The target was a bacterial STAS domain-containing protein, possibly represented here by a single domain.

Target sequence: MLNVIKEQKDAALLVRLVGSIEEGVQFEQLLGNVPAELIVNCKEVPRINSVGVKAWIRYFQSLQTKGVRLRFVECSSAIIEQVNLISNFVPADSVESFFVPFACTKCKSELLGLYSSAAIKKLQGNVPAQTCPKCGGSAEFDDIPEEYFGFLTR

Starting minibinder sequence: GRRREAERAEQERRKAIWLRHFGRVLRDYLFLERFKGEAGQAELRAVIAREAKLTPAELKAVYERVMAAFREHIAQ

Co-folded model of the target and the binder:
Amino acid sequence: MLNVIKEQKDAALLVRLVGSIEEGVQFEQLLGNVPAELIVNCKEVPRINSVGVKAWIRYFQSLQTKGVRLRFVECSSAIIEQVNLISNFVPADSVESFFVPFACTKCKSELLGLYSSAAIKKLQGNVPAQTCPKCGGSAEFDDIPEEYFGFLTR
Amino acid sequence: GRRREAERAEQERRKAIWLRHFGRVLRDYLFLERFKGEAGQAELRAVIAREAKLTPAELKAVYERVMAAFREHIAQ
Repeated sequence: MLNVIKEQKDAALLVRLVGSIEEGVQFEQLLGNVPAELIVNCKEVPRINSVGVKAWIRYFQSLQTKGVRLRFVECSSAIIEQVNLISNFVPADSVESFFVPFACTKCKSELLGLYSSAAIKKLQGNVPAQTCPKCGGSAEFDDIPEEYFGFLTR
Repeated sequence: GRRREAERAEQERRKAIWLRHFGRVLRDYLFLERFKGEAGQAELRAVIAREAKLTPAELKAVYERVMAAFREHIAQ
């Protein structure tokens, strides 16, 4: 079930998506009137299924057609997976920041790092290991760079 | 040698990642109702265990075929 928290920021609307995007989602009703600029925070979207993907594409493409400037921030890995799989899931260059998964090589703890798209481009996808907060070991990037970061080189 | 062993380790790391993504695709993206619930999760684990016997190249080919079906489903 998806909930939306809205905050007007000057001429932009910031919406925080909270929960899974699946059957029954009605983005038009959840977001209401949308101004010329919409910032979509996806930090708290852990899952999106095929029905949710169809609803997402229909809705955000309709906003893009109306001239709404879309900015996607703090995208969860579930959202990044869709961005990589479906070329029109979001407008080109509209993902500004997203989470990068790490796994500790010592204790196997999973952790997330938040990165801007610009930072990852500067690093050319070579994300350095992190210090595991649980055990002090080395936590390494836990995906395939050319796939997880593929959307940044299209 | 050392270079060959590192290459094999990287292929196994990539295989583990592909298996994880394959399981997620079957559960969430293809919207297969049969994998919901306790019995469905047991079936999903059995499917993953069977696919784990594939080489990394074979597993990647299966994953890409599944993703193509997913994209076709979305286009409808």

Every structure and binding outcome below is a prediction from a modeled interface, not a measurement.

The first mutant combined the binder replacements R20Y, Y63K and F70S. In helix 1, R20 had formed a salt bridge with target D142 and hydrogen-bonded to its backbone. In helix 3, F70 had rested against target S50 and I86, while Y63 had no regular partner. Together, the replacements were expected to reduce affinity greatly. The mutant could not be placed reliably on the target. Losing the arginine's charge pairing was one plausible cause, but no replacement was tested separately.

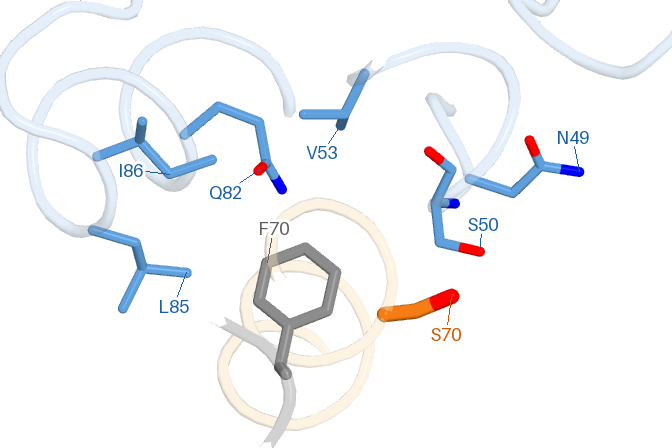
F70S near target N49, S50, V53, Q82, L85 and I86, with the mutant laid onto the earlier pose (old side chain gray, new one orange, target residues blue). The close-ups each come from a single predicted structure, whose polar contacts are dashed; the text goes by what most predictions agree on, which may be fewer bonds.

E51L replaced a helix 2 glutamate that made no lasting contact with the target. It was expected to enhance affinity, and this mutant became the running best. L51 also stayed off the target, but binder W18 gained a hydrogen bond to target E147, R20 a salt bridge with target D143, and L32 packing against target N49. The effect was presumably indirect, since nothing at position 51 explained it.

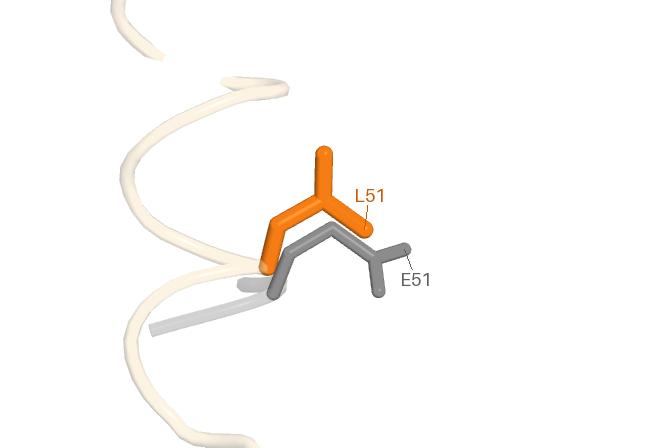
E51L, with no target residue close enough to be drawn.

I17L changed a helix 1 isoleucine that lay against target D143 and I144. Predicted affinity was reduced. The leucine touched target D142 and D143 instead, the binder shifted, and its R13 and R14 lost contacts with the same loop. These isomers differ only in where they branch, so side-chain shape probably influenced how the helix sat.

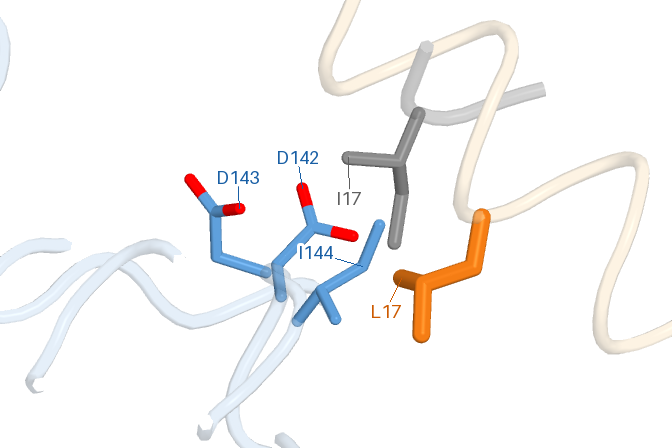
I17L beside target D142, D143 and I144.

Near the end of helix 3, I74V shortened a side chain that touched target S50, V53, K54 and I86. Affinity was expected to stay about the same, and I74 was retained. Valine reached only target I86, suggesting that the isoleucine's wider contacts added little.

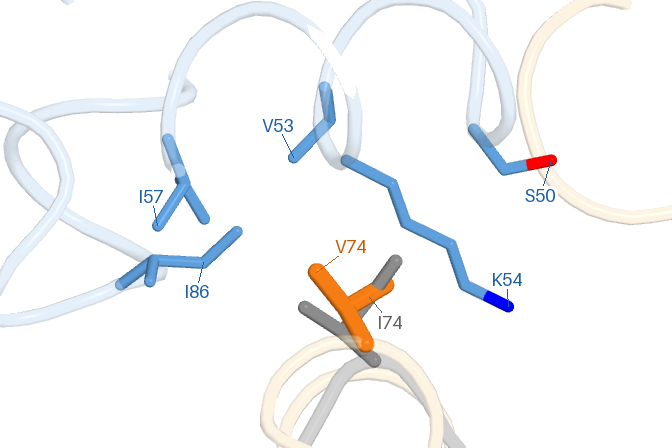
I74V with target S50, V53, K54, I57 and I86.

F70P removed the helix 3 ring that, in the running best, leaned on target S50 and L85. This replacement was expected to reduce affinity. Proline found no consistent partner, and despite some new packing elsewhere, binder D28 and Y29 lost hydrogen bonds to target S50 and Q82, respectively. Proline lacks the amide hydrogen used in helical bonding and may have distorted the helix.

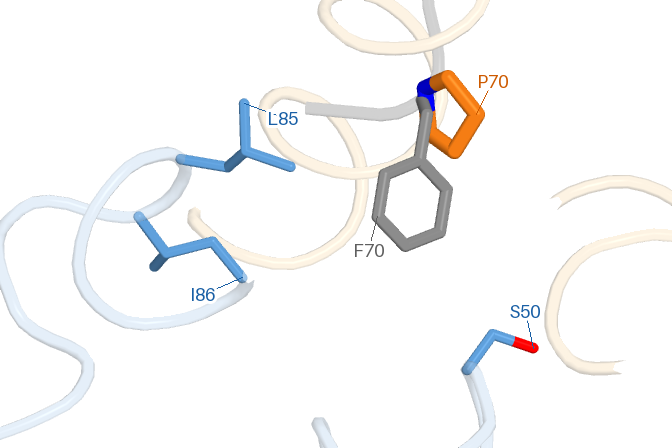
F70P near target S50, L85 and I86.

The next mutant carried I17R, D28L and Y63N. I17 had contacted target D143 and I144, and Y63 had grazed target E81. D28, in helix 1, had lain against target N49 and shared a main-chain hydrogen bond with target S50. A large reduction in affinity was predicted. In a shifted pose, R17 only brushed the target, L28 met target Q82, and N63 hydrogen-bonded to target E147. Binder R13, R14 and W18 lost contacts, suggesting a poorly seated helix 1, though the responsible replacement was unclear.

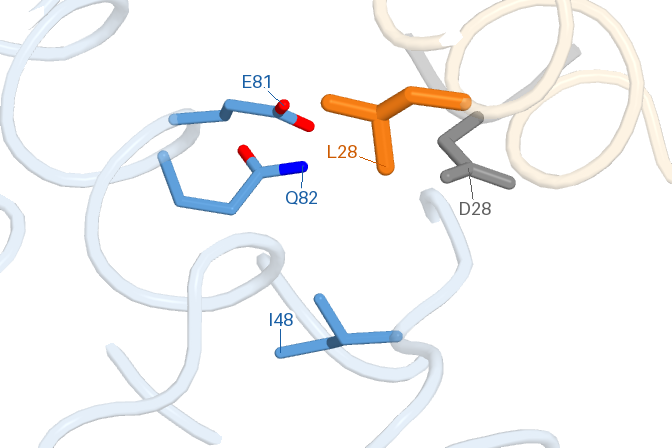
D28L with target I48, E81 and Q82, the old binder laid onto the new pose.

M67D put an aspartate in place of the helix 3 methionine that packed against target L85. The mutant was expected to have reduced affinity. D67 scarcely reached the leucine, and new contacts from binder R71 to target N84 and L85 did not make up the difference. A short, charged side chain was probably a poor partner for this nonpolar surface.

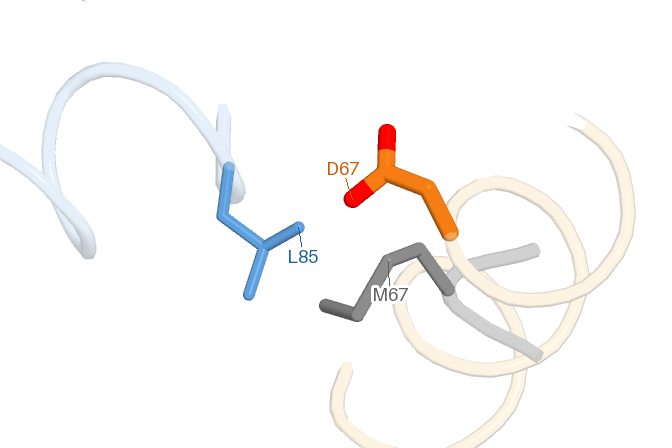
M67D beside target L85.

I17L, H21K and F70M were then made together. I17 had rested on target D143 and I144, H21 in helix 1 had hydrogen-bonded to target D143, and F70 had touched target S50 and L85. Expected affinity fell sharply. L17 added contact with target D142, K21 formed salt bridges with target E81 and D143, and M70 kept only target L85. As with I17L alone, binder R13 and R14 lost contacts and W18 lost its hydrogen bond. The new charge pairs apparently could not offset the combined disruption.

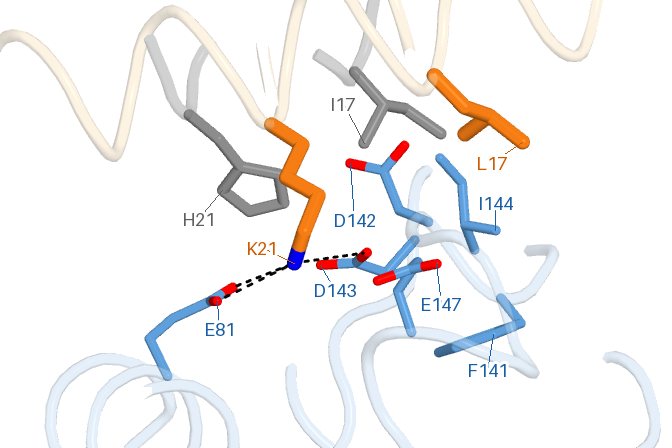
I17L and H21K among target E81, F141, D142, D143, I144 and E147.

D28A trimmed the aspartate that met target N49 and bonded through its backbone to target S50. On its own, it was expected to reduce affinity greatly. The binder moved, so that A28 bonded to the backbone of target I48 and touched target A78, while binder R13 and R14 lost contacts. Although alanine has the same backbone groups, the aspartate side chain seemed to help hold them in register.

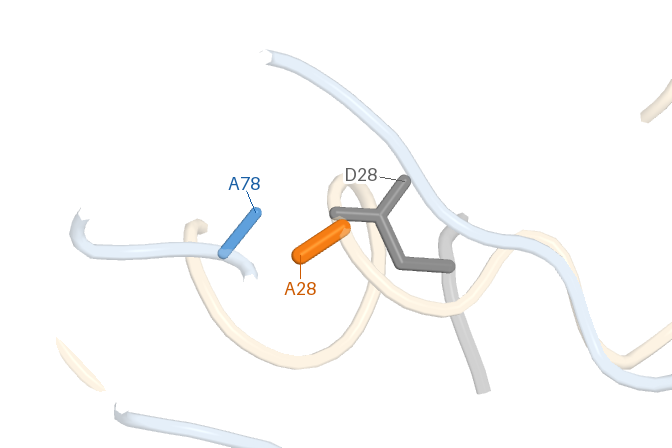
D28A near target A78, the old binder laid onto the new pose.

R14F, R20K and Y29E all fell in helix 1. R14 had touched target I144 and paired with target E146, and R20 had paired with target D142 and D143. Y29 had packed against target N49 and Q82 and hydrogen-bonded to target S50 and Q82. The prediction was a steep reduction in affinity. In an altered pose, F14 kept only the packing, K20 only the salt bridge to target D142, and E29 engaged target N49 and S50. Removing a positive charge and adding a negative one may have suited this acidic surface poorly.

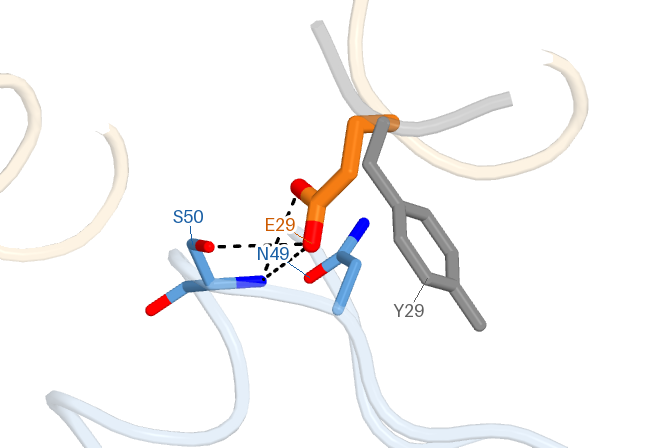
Y29E with target N49 and S50, the old binder laid onto the new pose.

Y29N changed only that tyrosine, the neighbor of target N49, S50 and Q82. Little change in affinity was expected, and the running best kept Y29. The asparagine hydrogen-bonded to the backbone of target A78. Binder W18, R20 and H21 gained packing while R13 and R14 lost contacts, so gains and losses may have roughly canceled.

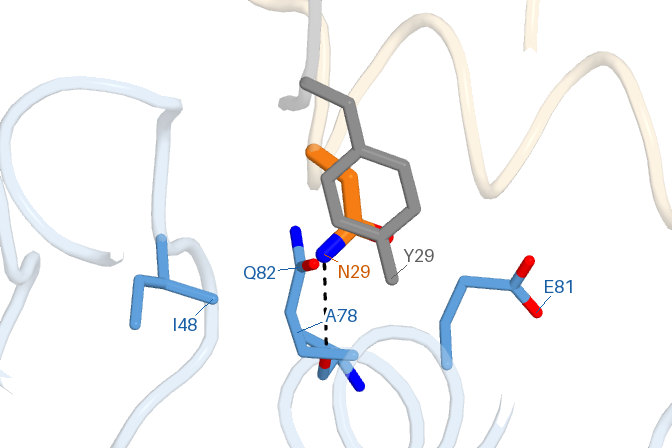
Y29N with target I48, A78, E81 and Q82, the old binder laid onto the new pose.

D28L was next made alone, again replacing the aspartate beside target N49 and S50. Affinity was predicted to be much reduced. Leucine still touched target N49, but the main-chain bond to target S50 disappeared, and nearby binder residues Y29 and L32 lost contacts. Both a small and a large nonpolar residue had now lost this bond, supporting the inference that aspartate positioned the local backbone.

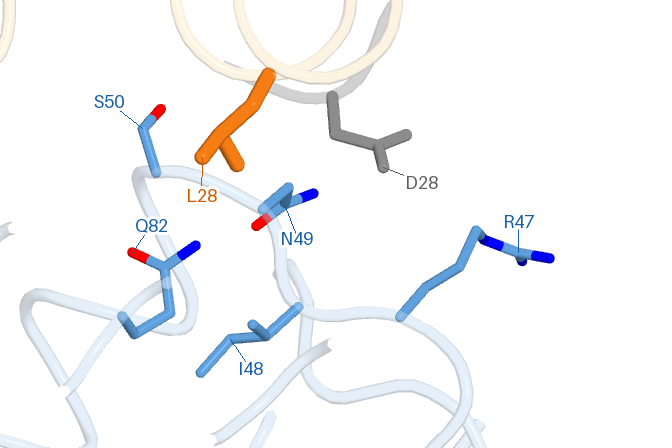
D28L among target R47, I48, N49, S50 and Q82.

F70A cut the side chain lying against target S50 and L85 down to a methyl group. It was expected to enhance affinity greatly, and it joined E51L in the running best. A70 hardly reached target L85, yet binder H21 and R24 now packed against target E81, and Y29 against target S50. Removing the bulky ring may have let helix 1 settle more closely, while alanine, unlike proline, supported helix 3.

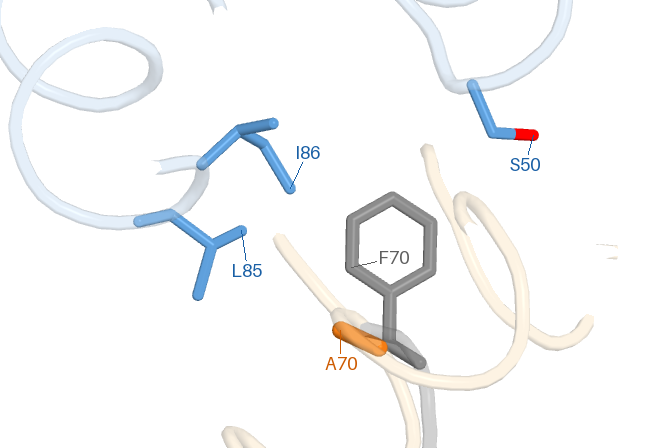
F70A near target S50, L85 and I86.

Another mutant combined F22I, L32R and L59V. Neither F22 in helix 1 nor L59 in helix 3 had a persistent target partner, whereas L32, in a binder loop, touched target N49. Enhanced affinity was predicted, and all three replacements were carried forward. R32 kept that contact and added a salt bridge with target E23 and a hydrogen bond to target S50. I22 and V59 remained off the target, while binder Y63 engaged target E147. Arginine's reach and charge offered a likely explanation, but the other replacements could also have contributed.

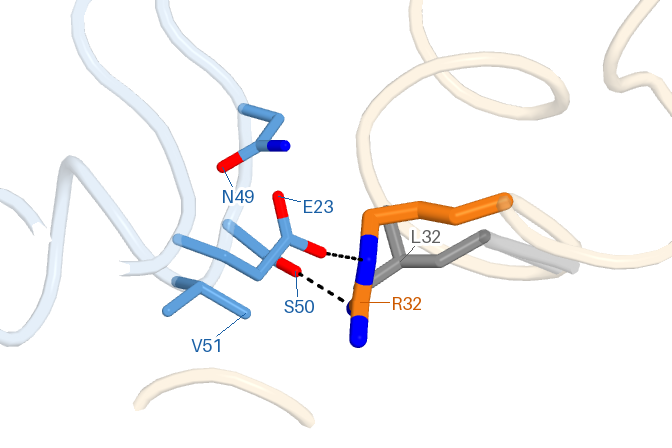
L32R with target E23, N49, S50 and V51.

I17N, W18K and Y29S made helix 1 more polar. I17 and W18 had both covered target I144, with I17 also touching target D143 and W18 bonding to target E147. Y29 had by now settled against target S50, Q82 and L85. The set was expected to reduce affinity. N17 preserved the packing and hydrogen-bonded to target D143, but K18 and S29 made only glancing contact, and binder R20 lost bonds to target D142 and D143. Loss of aromatic surface may have contributed.

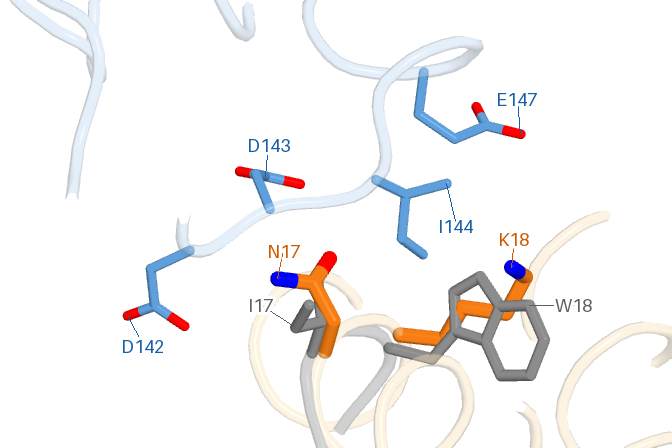
I17N and W18K beside target D142, D143, I144 and E147.

R14V removed the arginine that lay on target I144 and paired with target E146. Predicted affinity was essentially unchanged, so R14 stayed. Valine maintained the packing, although the salt bridge vanished, as did the hydrogen bond from binder W18 to target E147. These polar links may have been worth little, as is common where water competes for them.

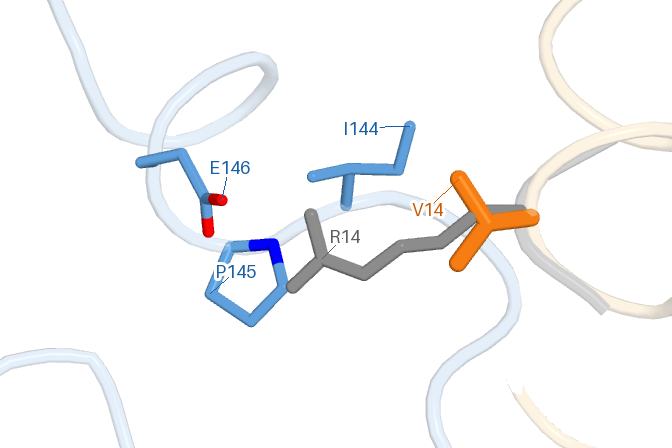
R14V near target I144, P145 and E146.

Y29R, R32M and H73Y altered three binder residues around target S50. Y29 had also contacted target Q82 and L85, R32 had paired with target E23, and H73 in helix 3 had bonded through its backbone to target K54. A reduction in affinity was expected. R29 hydrogen-bonded to target S50 and Q82, but M32 merely touched target N49, and Y73 only rested on target S50. The missing salt bridge was a plausible cause, though it could not be separated from the other changes.

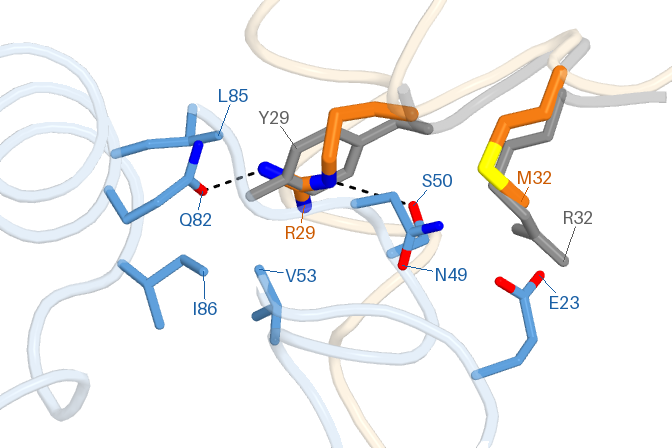
Y29R and R32M among target E23, N49, S50, V53, Q82, L85 and I86.

H73K replaced only the histidine, which hydrogen-bonded to target S50 and K54. It was expected to leave affinity much as it was and was not adopted. Lysine retained the backbone bond to target K54 and packed against target S50 without bonding to it. The histidine ring therefore seemed dispensable.

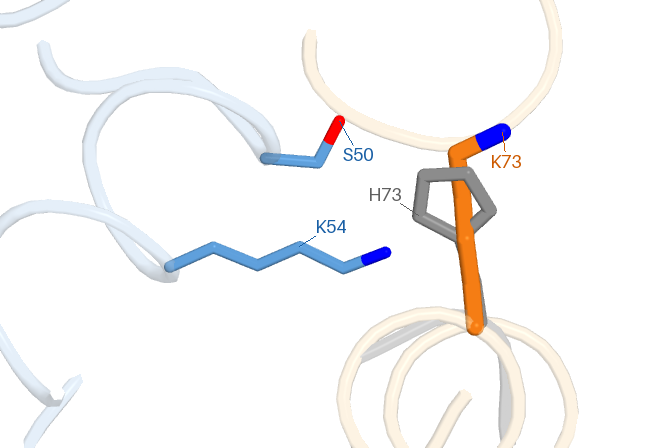
H73K beside target S50 and K54.

I17A, R24K and R71I were introduced together. I17 had touched target D143 and I144, R24 in helix 1 had paired with target E81, and R71 in helix 3 had lain against target L85 and bonded to its backbone. No appreciable change in affinity was predicted, and the running best stood. A17 still touched target I144, K24 conserved the salt bridge, and I71 still packed against target L85. Each replacement preserved part of the original role, which may have been enough.

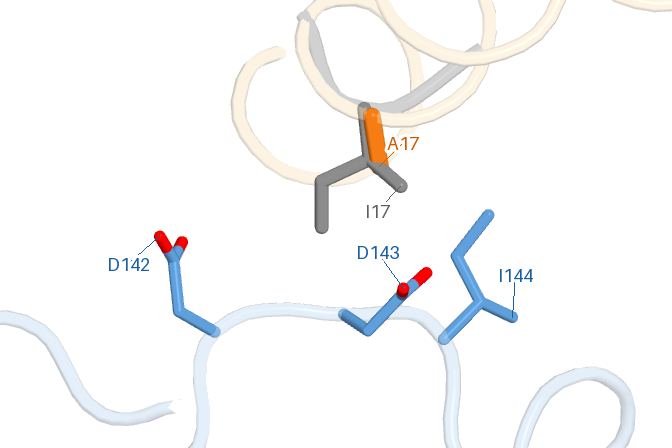
I17A with target D142, D143 and I144.

The best design overall carried F22I, L32R, E51L, L59V and F70A, which together were expected to enhance affinity greatly over the start.

Final sequence: GRRREAERAEQERRKAIWLRHIGRVLRDYLFRERFKGEAGQAELRAVIARLAKLTPAEVKAVYERVMAAAREHIAQ

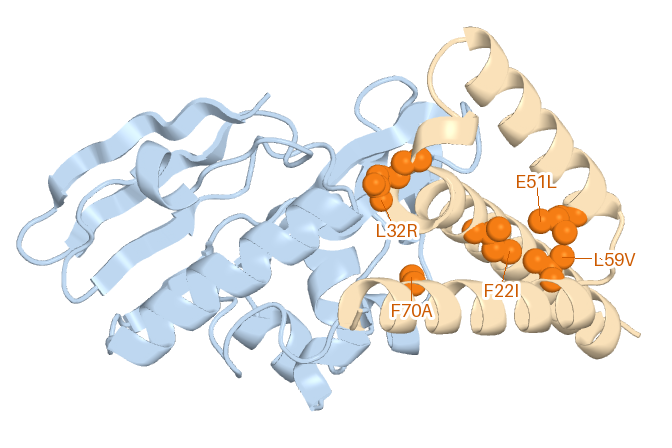
The whole final complex, with the target pale blue, the binder pale orange and the side chains that differ from the start as orange spheres.

The predictions favored a binder whose helix 1 met the target's acidic surface with basic and polar side chains: R20 at target D142 and D143, H21 at target D143, and arginine or perhaps lysine at position 24 facing target E81. Beside them, binder I17 and W18 supplied nonpolar cover for target I144. Around target N49 and S50, the clearest preference was for aspartate at binder position 28. Arginine at position 32, reaching target E23, also appeared favorable, although it was never tested alone. In helix 3, the models preferred nonpolar M67 against target L85 and a small, helix-forming alanine at position 70. Away from the interface, they favored leucine at binder position 51.

Binder positions 14, 29, 73 and 74 each tolerated a single replacement with little predicted effect. The changes to avoid were alanine or leucine at 28, leucine at 17, aspartate at 67 and proline at 70. Overall, the predictions seemed to favor a well-seated helix 1 over extra contacts from any one side chain.